# Nanobody mutations at the surface of an iron-molybdenum cofactor biosynthesis protein

The target is the dinitrogenase iron-molybdenum cofactor biosynthesis protein from Sulfuricurvum, and the binder is a nanobody, each numbered sequentially along the chain shown.

Target sequence: MHQRIVFPTNEHHGLLSKRDAHFGRANFYTVVKIGADGTIEDVAVVKNEGHKESGCGGAVENICALGADALIVSGIGGSPLKGFAQKGLSVYYDNTSFNVQQSLLAFLDKQLPKMQPEMSCSHH

Starting nanobody, the first baseline: QVQLVESGGGLVQAGGSLRLSCVVSGSVFSTATMGWYRQAPGKQRELVAAINDNGVTLYVDSVKGRFTISKDNAKKTVYLQMNSLKPEDTADYFCNLQDLRRRSLEVWGQGTQVTVSS

Folding the sequences together gives this model.
């Protein structure tokens, strides 16, 4: 079984690319395909062409169109997180790794918490 | 100060083996992610293999089953065992250290040349 993992990045240097804290405004999305044994099968860099005009919903659609199983972020708002959950894309949190390689190893080491959208509750 | 010194490169015929070594000076070895990268002329530097402080490994597909990354914490040394070498493995091989506890720390060695003749 293999996974496709998306990293928002500032650079197009593959695994050495520095991660961008702002998933929707990143210059690039670096997409890593890994096998069940942790072997890297492919690394693709996709330029983010949906800048300011897209808003949050556009970023969710653009990232989901990459066909990924997981997205690694340093931060995300509730609305985009719900958007990803509705599309079946799992979101993981990493605020310590500075490049894709570190983040990928942390993910494979199961050190990255999976983010869950907060379910709306009415309290009286 | 952290320094990385690679050794073990050389000329080898296709099908042969080499073991690269990278000795790390400094106290960060036990918490660091260690990696081997390579760069052929005219190409970008690419990952070959990496190993984190818990021993979790990562390989590119082109070397899976042929190369093995390992480390010796007592000697502060990371190894790359390269078997079944191919001419396309010809490159400068660089040791890389990334310290998760000091998020901005990344150190490169000076490299060791591996040349695989057909």
């Amino acid at each position: 079984m293999h996974q496709r993992i998306v990293f928002p990045t500032n650079e197009h240097h593959g695994l050495l690319s520095k991660r961008d804290a702002h998933f929707g405004r990143a210059n690039f999305y670096t997409v890593v395909k890994i096998g069940a044994d942790g072997t890297i099968e492919d690394v693709a860099v996709v330029k983010n062409e949906g800048h300011k005009e897209s808003g949050c919903g556009g970023a969710v659609e653009n990232i989901c169109a990459l066909g990924a199983d997981a997205l690694i972020v340093s931060g995300i708002g509730g609305s985009p997180l719900k958007g990803f959950a509705q599309k079946g894309l799992s979101v993981y949190y990493d605020n310590t790794s500075f490049n894709v390689q570190q983040s990928l190893l942390a993910f494979l080491d199961k050190q990255l918490p999976k983010m869950q959208p907060e379910m709306s509750c009415s309290h009286h | 100060q952290v320094q990385l010194v690679e050794s073990g490169g050389g000329l080898v015929q296709a099908g042969g083996s080499l073991r690269l070594s990278c000795v790390v000076s400094g106290s960060v070895f036990s918490t660091a992610t260690m990696g081997w990268y390579r760069q052929a002329p005219g190409k970008q530097r690419e990952l070959v293999a990496a190993i984190n402080d818990n021993g979790v490994t990562l390989y590119v597909d082109s070397v899976k089953g042929r190369f093995t990354i390992s480390k010796d914490n007592a000697k502060k040394t990371v190894y790359l065992q390269m078997n079944s070498l191919k001419p396309e493995d010809t490159a400068d091989y660089f040791c890389n250290l990334q310290d998760l506890r000091r998020r901005s720390l990344e150190v490169w060695g000076q490299g060791t040349q591996v040349t695989v003749s057909s």

All structures and effects described here were computed from models and interface scores; none was measured in an experiment.

1. What happens when two CDR2 residues of the nanobody change together, p.Asn52Ser and p.Leu58Asn? Predicted binding is sharply reduced, and the baseline stays as it is. In the baseline, Asn52 hydrogen-bonds to the target's Asp109, while Leu58 packs against the target's Ile40, Leu104 and Leu105. The mutant has no dependable modelled placement, so its new contacts can't be read. A polar Asn probably suits that greasy patch poorly, but the pair doesn't show which mutation does the harm.

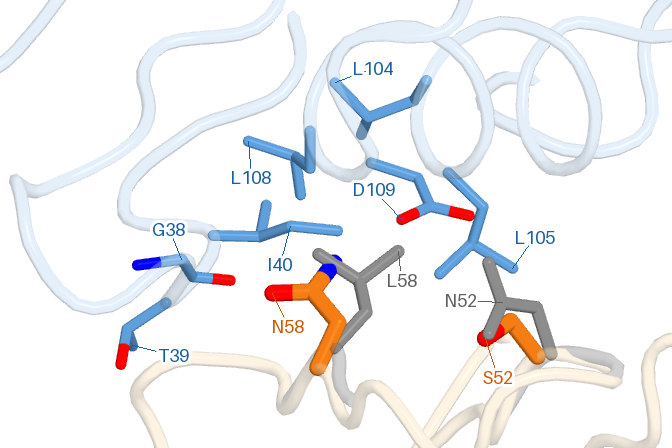
p.Asn52Ser and p.Leu58Asn laid onto the earlier design's pose, with old side chains gray, new ones orange, and target residues including Ile40, Leu104, Leu105 and Asp109 blue. Only one of the repeated predictions is pictured each time, with dashes for its possible hydrogen bonds; the description keeps to bonds found in a majority of the models.

2. Can CDR2 residue 54 carry an acid, as in p.Asn54Asp? This single mutation is predicted to weaken binding severely, and it is not kept. The baseline's Asn54 hydrogen-bonds to the target's Asp109. With Asp54 the model no longer finds a reliable pose. A likely reason is charge: the mutation sets a second negative group near an acidic target residue.

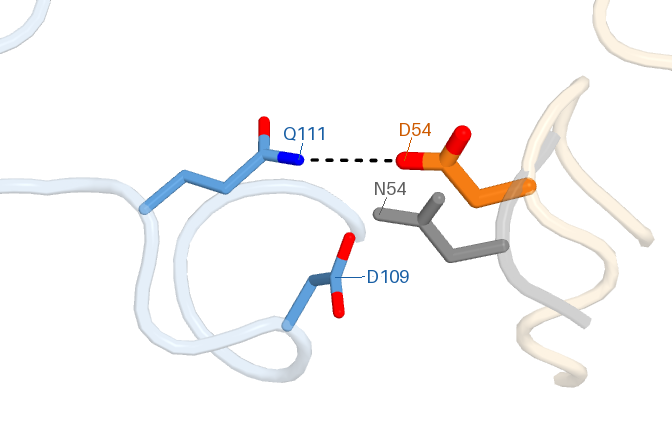
p.Asn54Asp near the target's Asp109 and Gln111.

3. How does CDR2 respond to p.Asn52Gly combined with p.Leu58Phe? The modelled interface deteriorates badly, and the baseline is retained. Gly52 has no side chain with which to replace Asn52's hydrogen bond to the target's Asp109. Phe58 is still hydrophobic, but it is bulkier than the Leu that packs on the target's Ile40, Leu104 and Leu105, so size may matter here. The binding pose is again uncertain, and the two effects can't be separated.

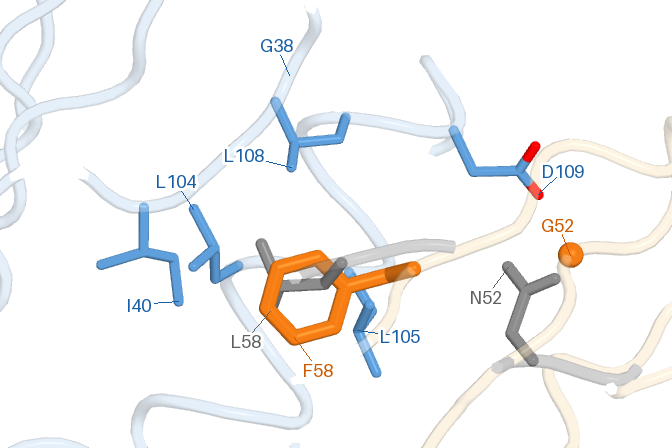
p.Asn52Gly and p.Leu58Phe beside target residues Ile40, Leu104, Leu105 and Asp109.

4. What do larger polar side chains do in CDR2, with p.Ala50Asn and p.Asn54His made together? Predicted binding is reduced, though less drastically than in the mutants above, and neither mutation is carried forward. Ala50 makes only slight contact with the target's Gln101 and Leu105; Asn50 packs on both and hydrogen-bonds to Gln101. His54 keeps the hydrogen bond to the target's Asp109 and adds one to Gln111. The contacts therefore look richer, and they don't explain the loss.

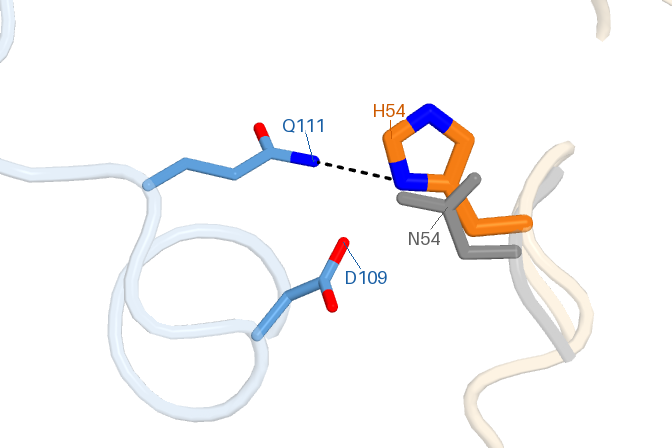
p.Asn54His near the target's Asp109 and Gln111.

5. And if position 54 becomes aromatic, through p.Asn54Phe alone? This is predicted to impair binding strongly, so Asn54 remains. The baseline side chain hydrogen-bonds to the target's Asp109, which Phe's hydrocarbon side chain cannot do. That lost polarity is a plausible reason for the result, although the mutant's pose is too uncertain to show what Phe54 does instead.

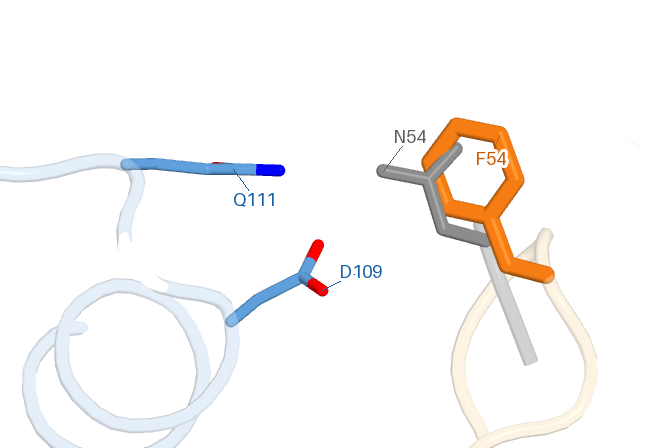
p.Asn54Phe near the target's Asp109 and Gln111.

6. In CDR3, what follows from replacing a hydrophobic side chain with a charged one, p.Leu100Arg? Predicted binding is improved, and Arg100 becomes part of the new baseline. Leu100 packs on the target's Gln102. Arg100 keeps that packing and adds a hydrogen bond to the target's Thr96. The long, polar side chain probably suits these polar neighbors better than Leu does.

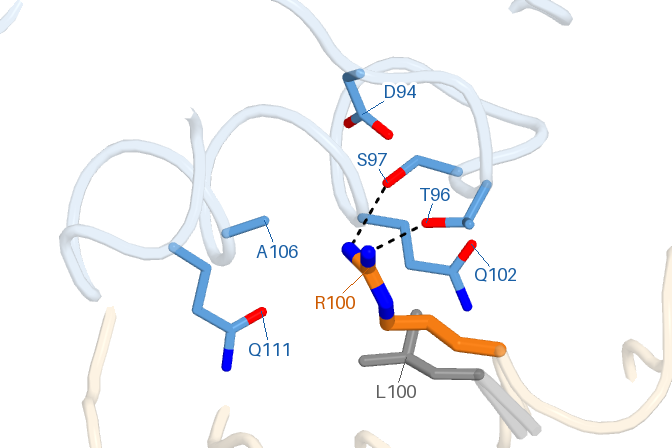
p.Leu100Arg among target residues Asp94, Thr96, Ser97, Gln102 and Gln111.

7. Would an aromatic side chain serve at CDR3 position 98, as p.Gln98Phe? The mutation is predicted to weaken binding, and Gln98 stays in the baseline. That Gln packs on the target's Phe98 and hydrogen-bonds to the target's Asn99. The nanobody's new Phe98 packs on the target's Gln102 instead. Nearby, Arg100 loses its packing on Gln102, and the nanobody's Glu106 loses its packing on the target's Phe98. Losing a polar partner for Asn99 may be part of the cost.

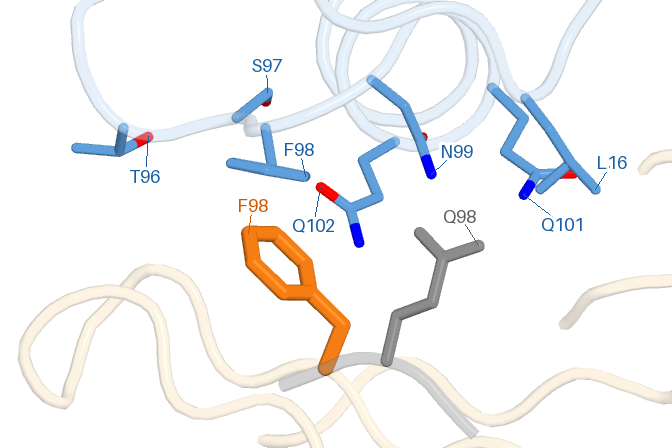
p.Gln98Phe near target residues Phe98, Asn99, Gln101 and Gln102.

8. What if CDR1 gains a charge while CDR2 loses a side chain, with p.Thr33Arg and p.Leu58Gly in one mutant? The modelled interface deteriorates greatly, and the baseline does not change. Thr33 only grazes the target's Gln101 and Leu105, whereas Leu58 packs on Ile40, Leu104 and Leu105. Gly58 offers no side chain to cover that hydrophobic patch, a likely contributor. Arg33 could also be at fault, and without a trustworthy pose the model can't settle it.

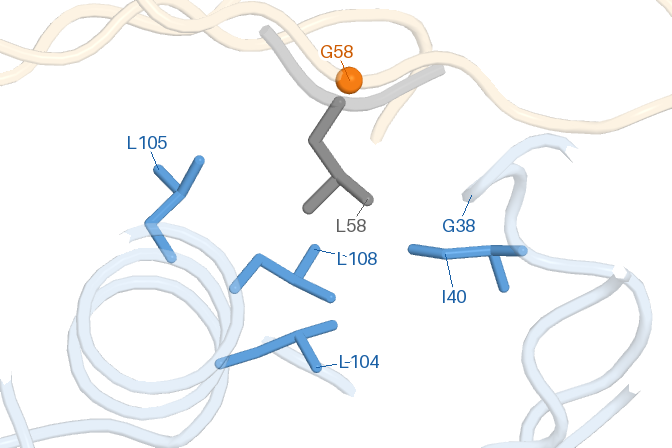
p.Leu58Gly, laid onto the earlier design's pose, near the target's Ile40, Leu104 and Leu105.

9. Does a subtler CDR2 change, p.Leu58Ile, work alongside p.Arg100Ala in CDR3? Predicted binding is essentially unchanged, and the baseline is kept. Ile58 still packs on the target's Ile40 and Leu105 but loses Leu104. Ala100 gives up Arg100's hydrogen bond to Thr96 and packing on Gln102, and packs on the target's Phe98. Meanwhile Asn52, Asn54 and Val56 gain packing on Leu105, Asp109 and Leu108, respectively, while Glu106 loses Phe98. These gains may offset the losses.

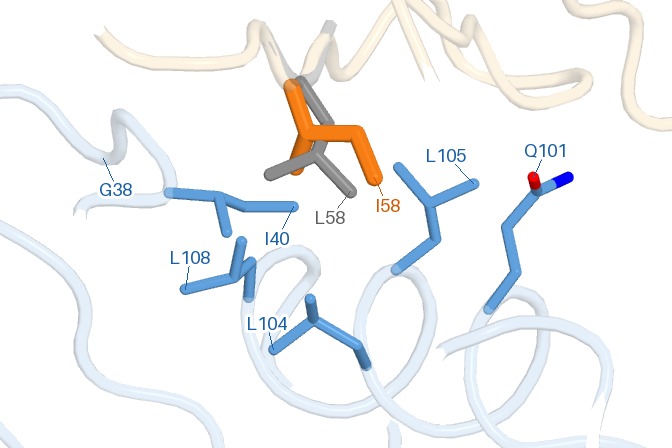
p.Leu58Ile near target residues Ile40, Leu104, Leu105 and Leu108.

10. Can position 54 accept a positive charge, p.Asn54Arg? Predicted binding stays about level, so Asn54 remains in the baseline. Arg54 exchanges the hydrogen bond to the target's Asp109 for a salt bridge and packing on the same residue. Opposite charges suit each other, which may explain why this mutation is tolerated. Elsewhere, Ser104 gains packing on the target's Phe98, while Arg100 loses its packing on Gln102.

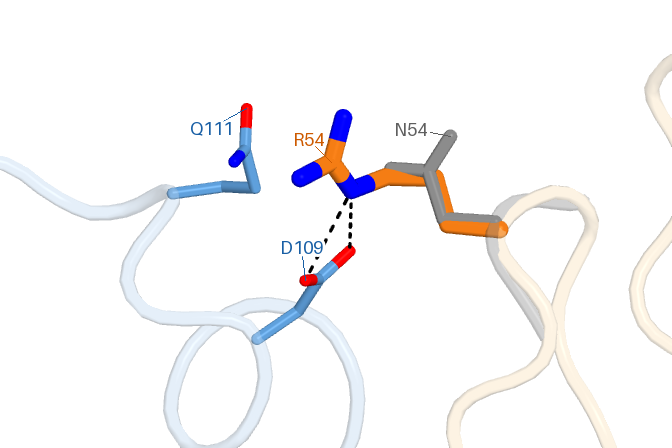
p.Asn54Arg near the target's Asp109 and Gln111.

11. Does a positive charge also work at position 52, when p.Asn52Arg is paired with p.Leu58Asn? This mutant is predicted to bind much more weakly, and the baseline holds. Asn52's hydrogen bond to the target's Asp109 and Leu58's packing on Ile40, Leu104 and Leu105 are no longer assured, because no reliable pose emerges. Arg's charge could in principle suit Asp109, but polar Asn58 again faces a hydrophobic patch. The separate contributions remain unknown.

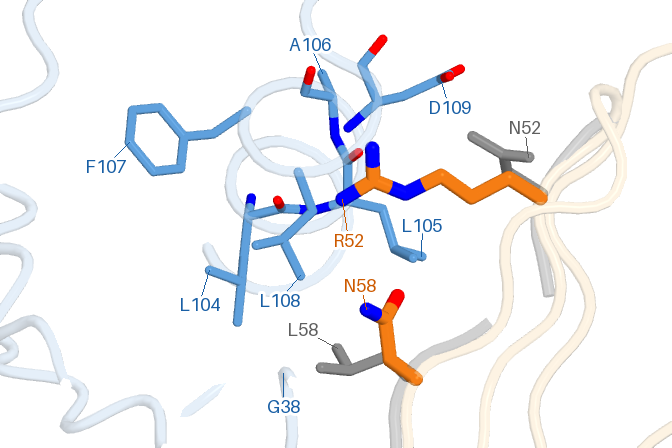
p.Asn52Arg and p.Leu58Asn, laid onto the earlier design's pose, near the target's Leu104, Leu105 and Asp109.

12. How much can CDR3 be trimmed, with p.Arg100Ala and p.Glu106Gly together? Predicted binding falls steeply, and both original residues stay. Ala100 retains only faint contact with the target's Thr96 and Gln102, and Gly106 loses Glu106's packing on the target's Phe98. Leu105 of the nanobody picks up packing on that Phe, but Gln98 gives it up. Lost side-chain contact is a reasonable explanation, shared between the two mutations.

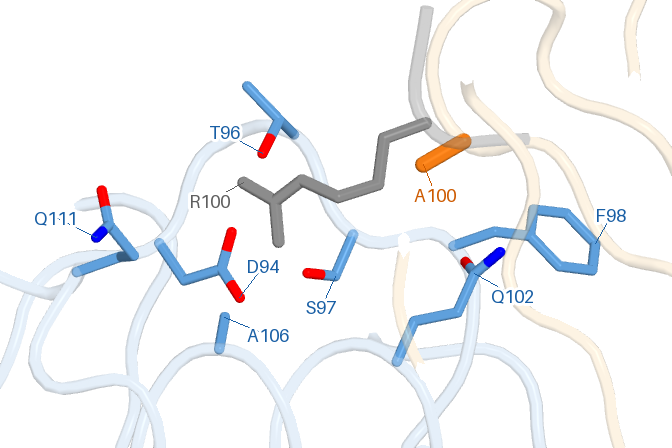
p.Arg100Ala near target residues Thr96, Ser97, Phe98 and Gln102.

13. What about two modest shortenings, p.Asn52Ser in CDR2 and p.Glu106Asp in CDR3? Predicted binding is reduced, and the baseline stands. Ser52 hardly meets the target's Leu105 and Asp109, losing Asn52's hydrogen bond, while Asp106 still packs on the target's Phe98. Arg100 gains a salt bridge with the target's Asp94, yet Tyr37 loses packing on Gln101 and Gln98 loses its hydrogen bond to Asn99. The shorter Ser52 may contribute, but the mutations are not tested separately.

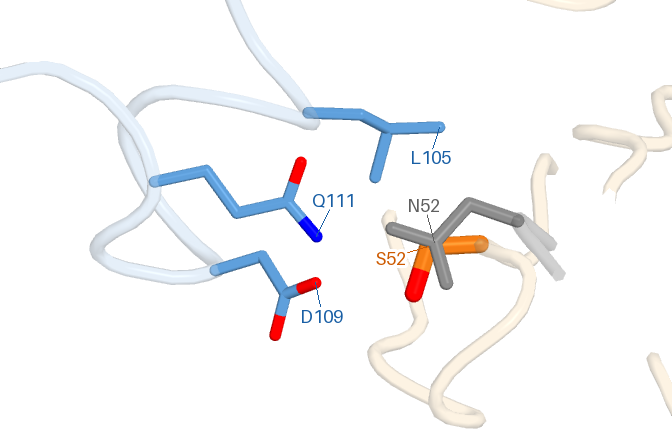
p.Asn52Ser near the target's Leu105, Asp109 and Gln111.

14. What does a longer polar side chain in CDR1, p.Thr33Gln, do in combination with p.Glu106Asn in CDR3? The modelled interface improves, and both mutations join the baseline. Where Thr33 made slight contact, Gln33 packs on the target's Gln102 and Leu105 and hydrogen-bonds to Gln102's backbone. Asn106 exchanges packing on the target's Phe98 for a light touch on Asn99. Arg100 swaps its hydrogen bond to Thr96 for a salt bridge with Asp94. Gln33's greater reach probably helps, though the pair shares the credit.

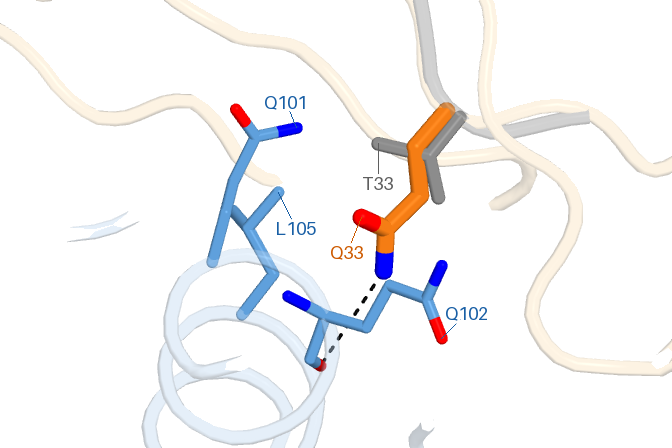
p.Thr33Gln near the target's Gln101, Gln102 and Leu105.

15. With that baseline, how does p.Leu58Ile fare alongside p.Asn96His in CDR3? Predicted binding is reduced, and neither mutation is adopted. Ile58 again keeps the target's Ile40 and Leu105 but loses Leu104. His96 makes only marginal contact with Leu16 and Gln101. Gln33 and Gln98 both lose hydrogen bonds to Gln102. The poorer fit may come from either mutation.

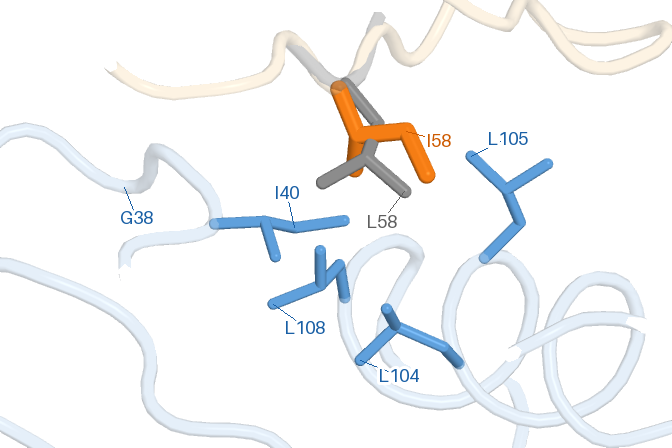
p.Leu58Ile near the target's Ile40, Leu104, Leu105 and Leu108.

The best design overall is therefore the mutant from paragraph 14, carrying p.Thr33Gln, p.Leu100Arg and p.Glu106Asn. Its predicted binding is much improved over the starting nanobody.

Final nanobody: QVQLVESGGGLVQAGGSLRLSCVVSGSVFSTAQMGWYRQAPGKQRELVAAINDNGVTLYVDSVKGRFTISKDNAKKTVYLQMNSLKPEDTADYFCNLQDRRRRSLNVWGQGTQVTVSS

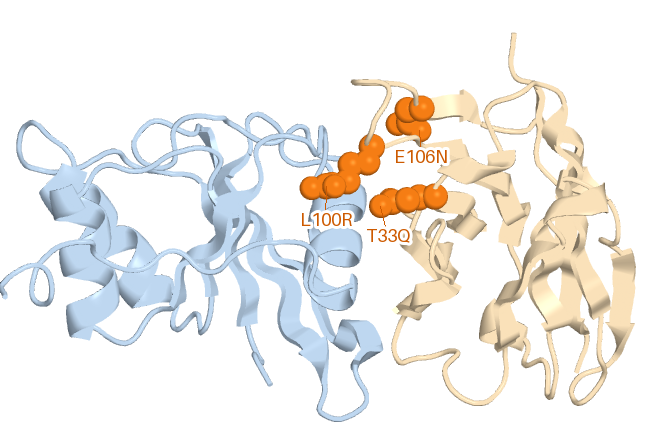
The whole final complex, with the target pale blue, the nanobody pale orange, and the side chains that differ from the start as orange spheres.

What does this target want from a binder? The predictions favor a hydrophobic side chain at position 58, facing the target's Ile40, Leu104 and Leu105. Leu is the safest choice; Ile gives mixed results, and Asn, Phe and Gly appear only in failing pairs. Near the target's Asp109, position 54 favors a polar Asn or a positive Arg, while Asp and Phe are best avoided. Asn52 also looks worth keeping, although its replacements were always tested in pairs.

In CDR3, Arg100 is favored over Leu among the target's polar residues and Asp94, and Gln98 over Phe. Gln33 and Asn106 are promising together, but their separate value is unknown. Tyr37, Leu47, Tyr59, Asp61, Lys64 and Trp108 also contact the target in the final model; they were never varied, so their importance remains untested. Finally, added contacts alone are no guarantee: the Asn50 and His54 pair gains several and is still predicted to bind less well.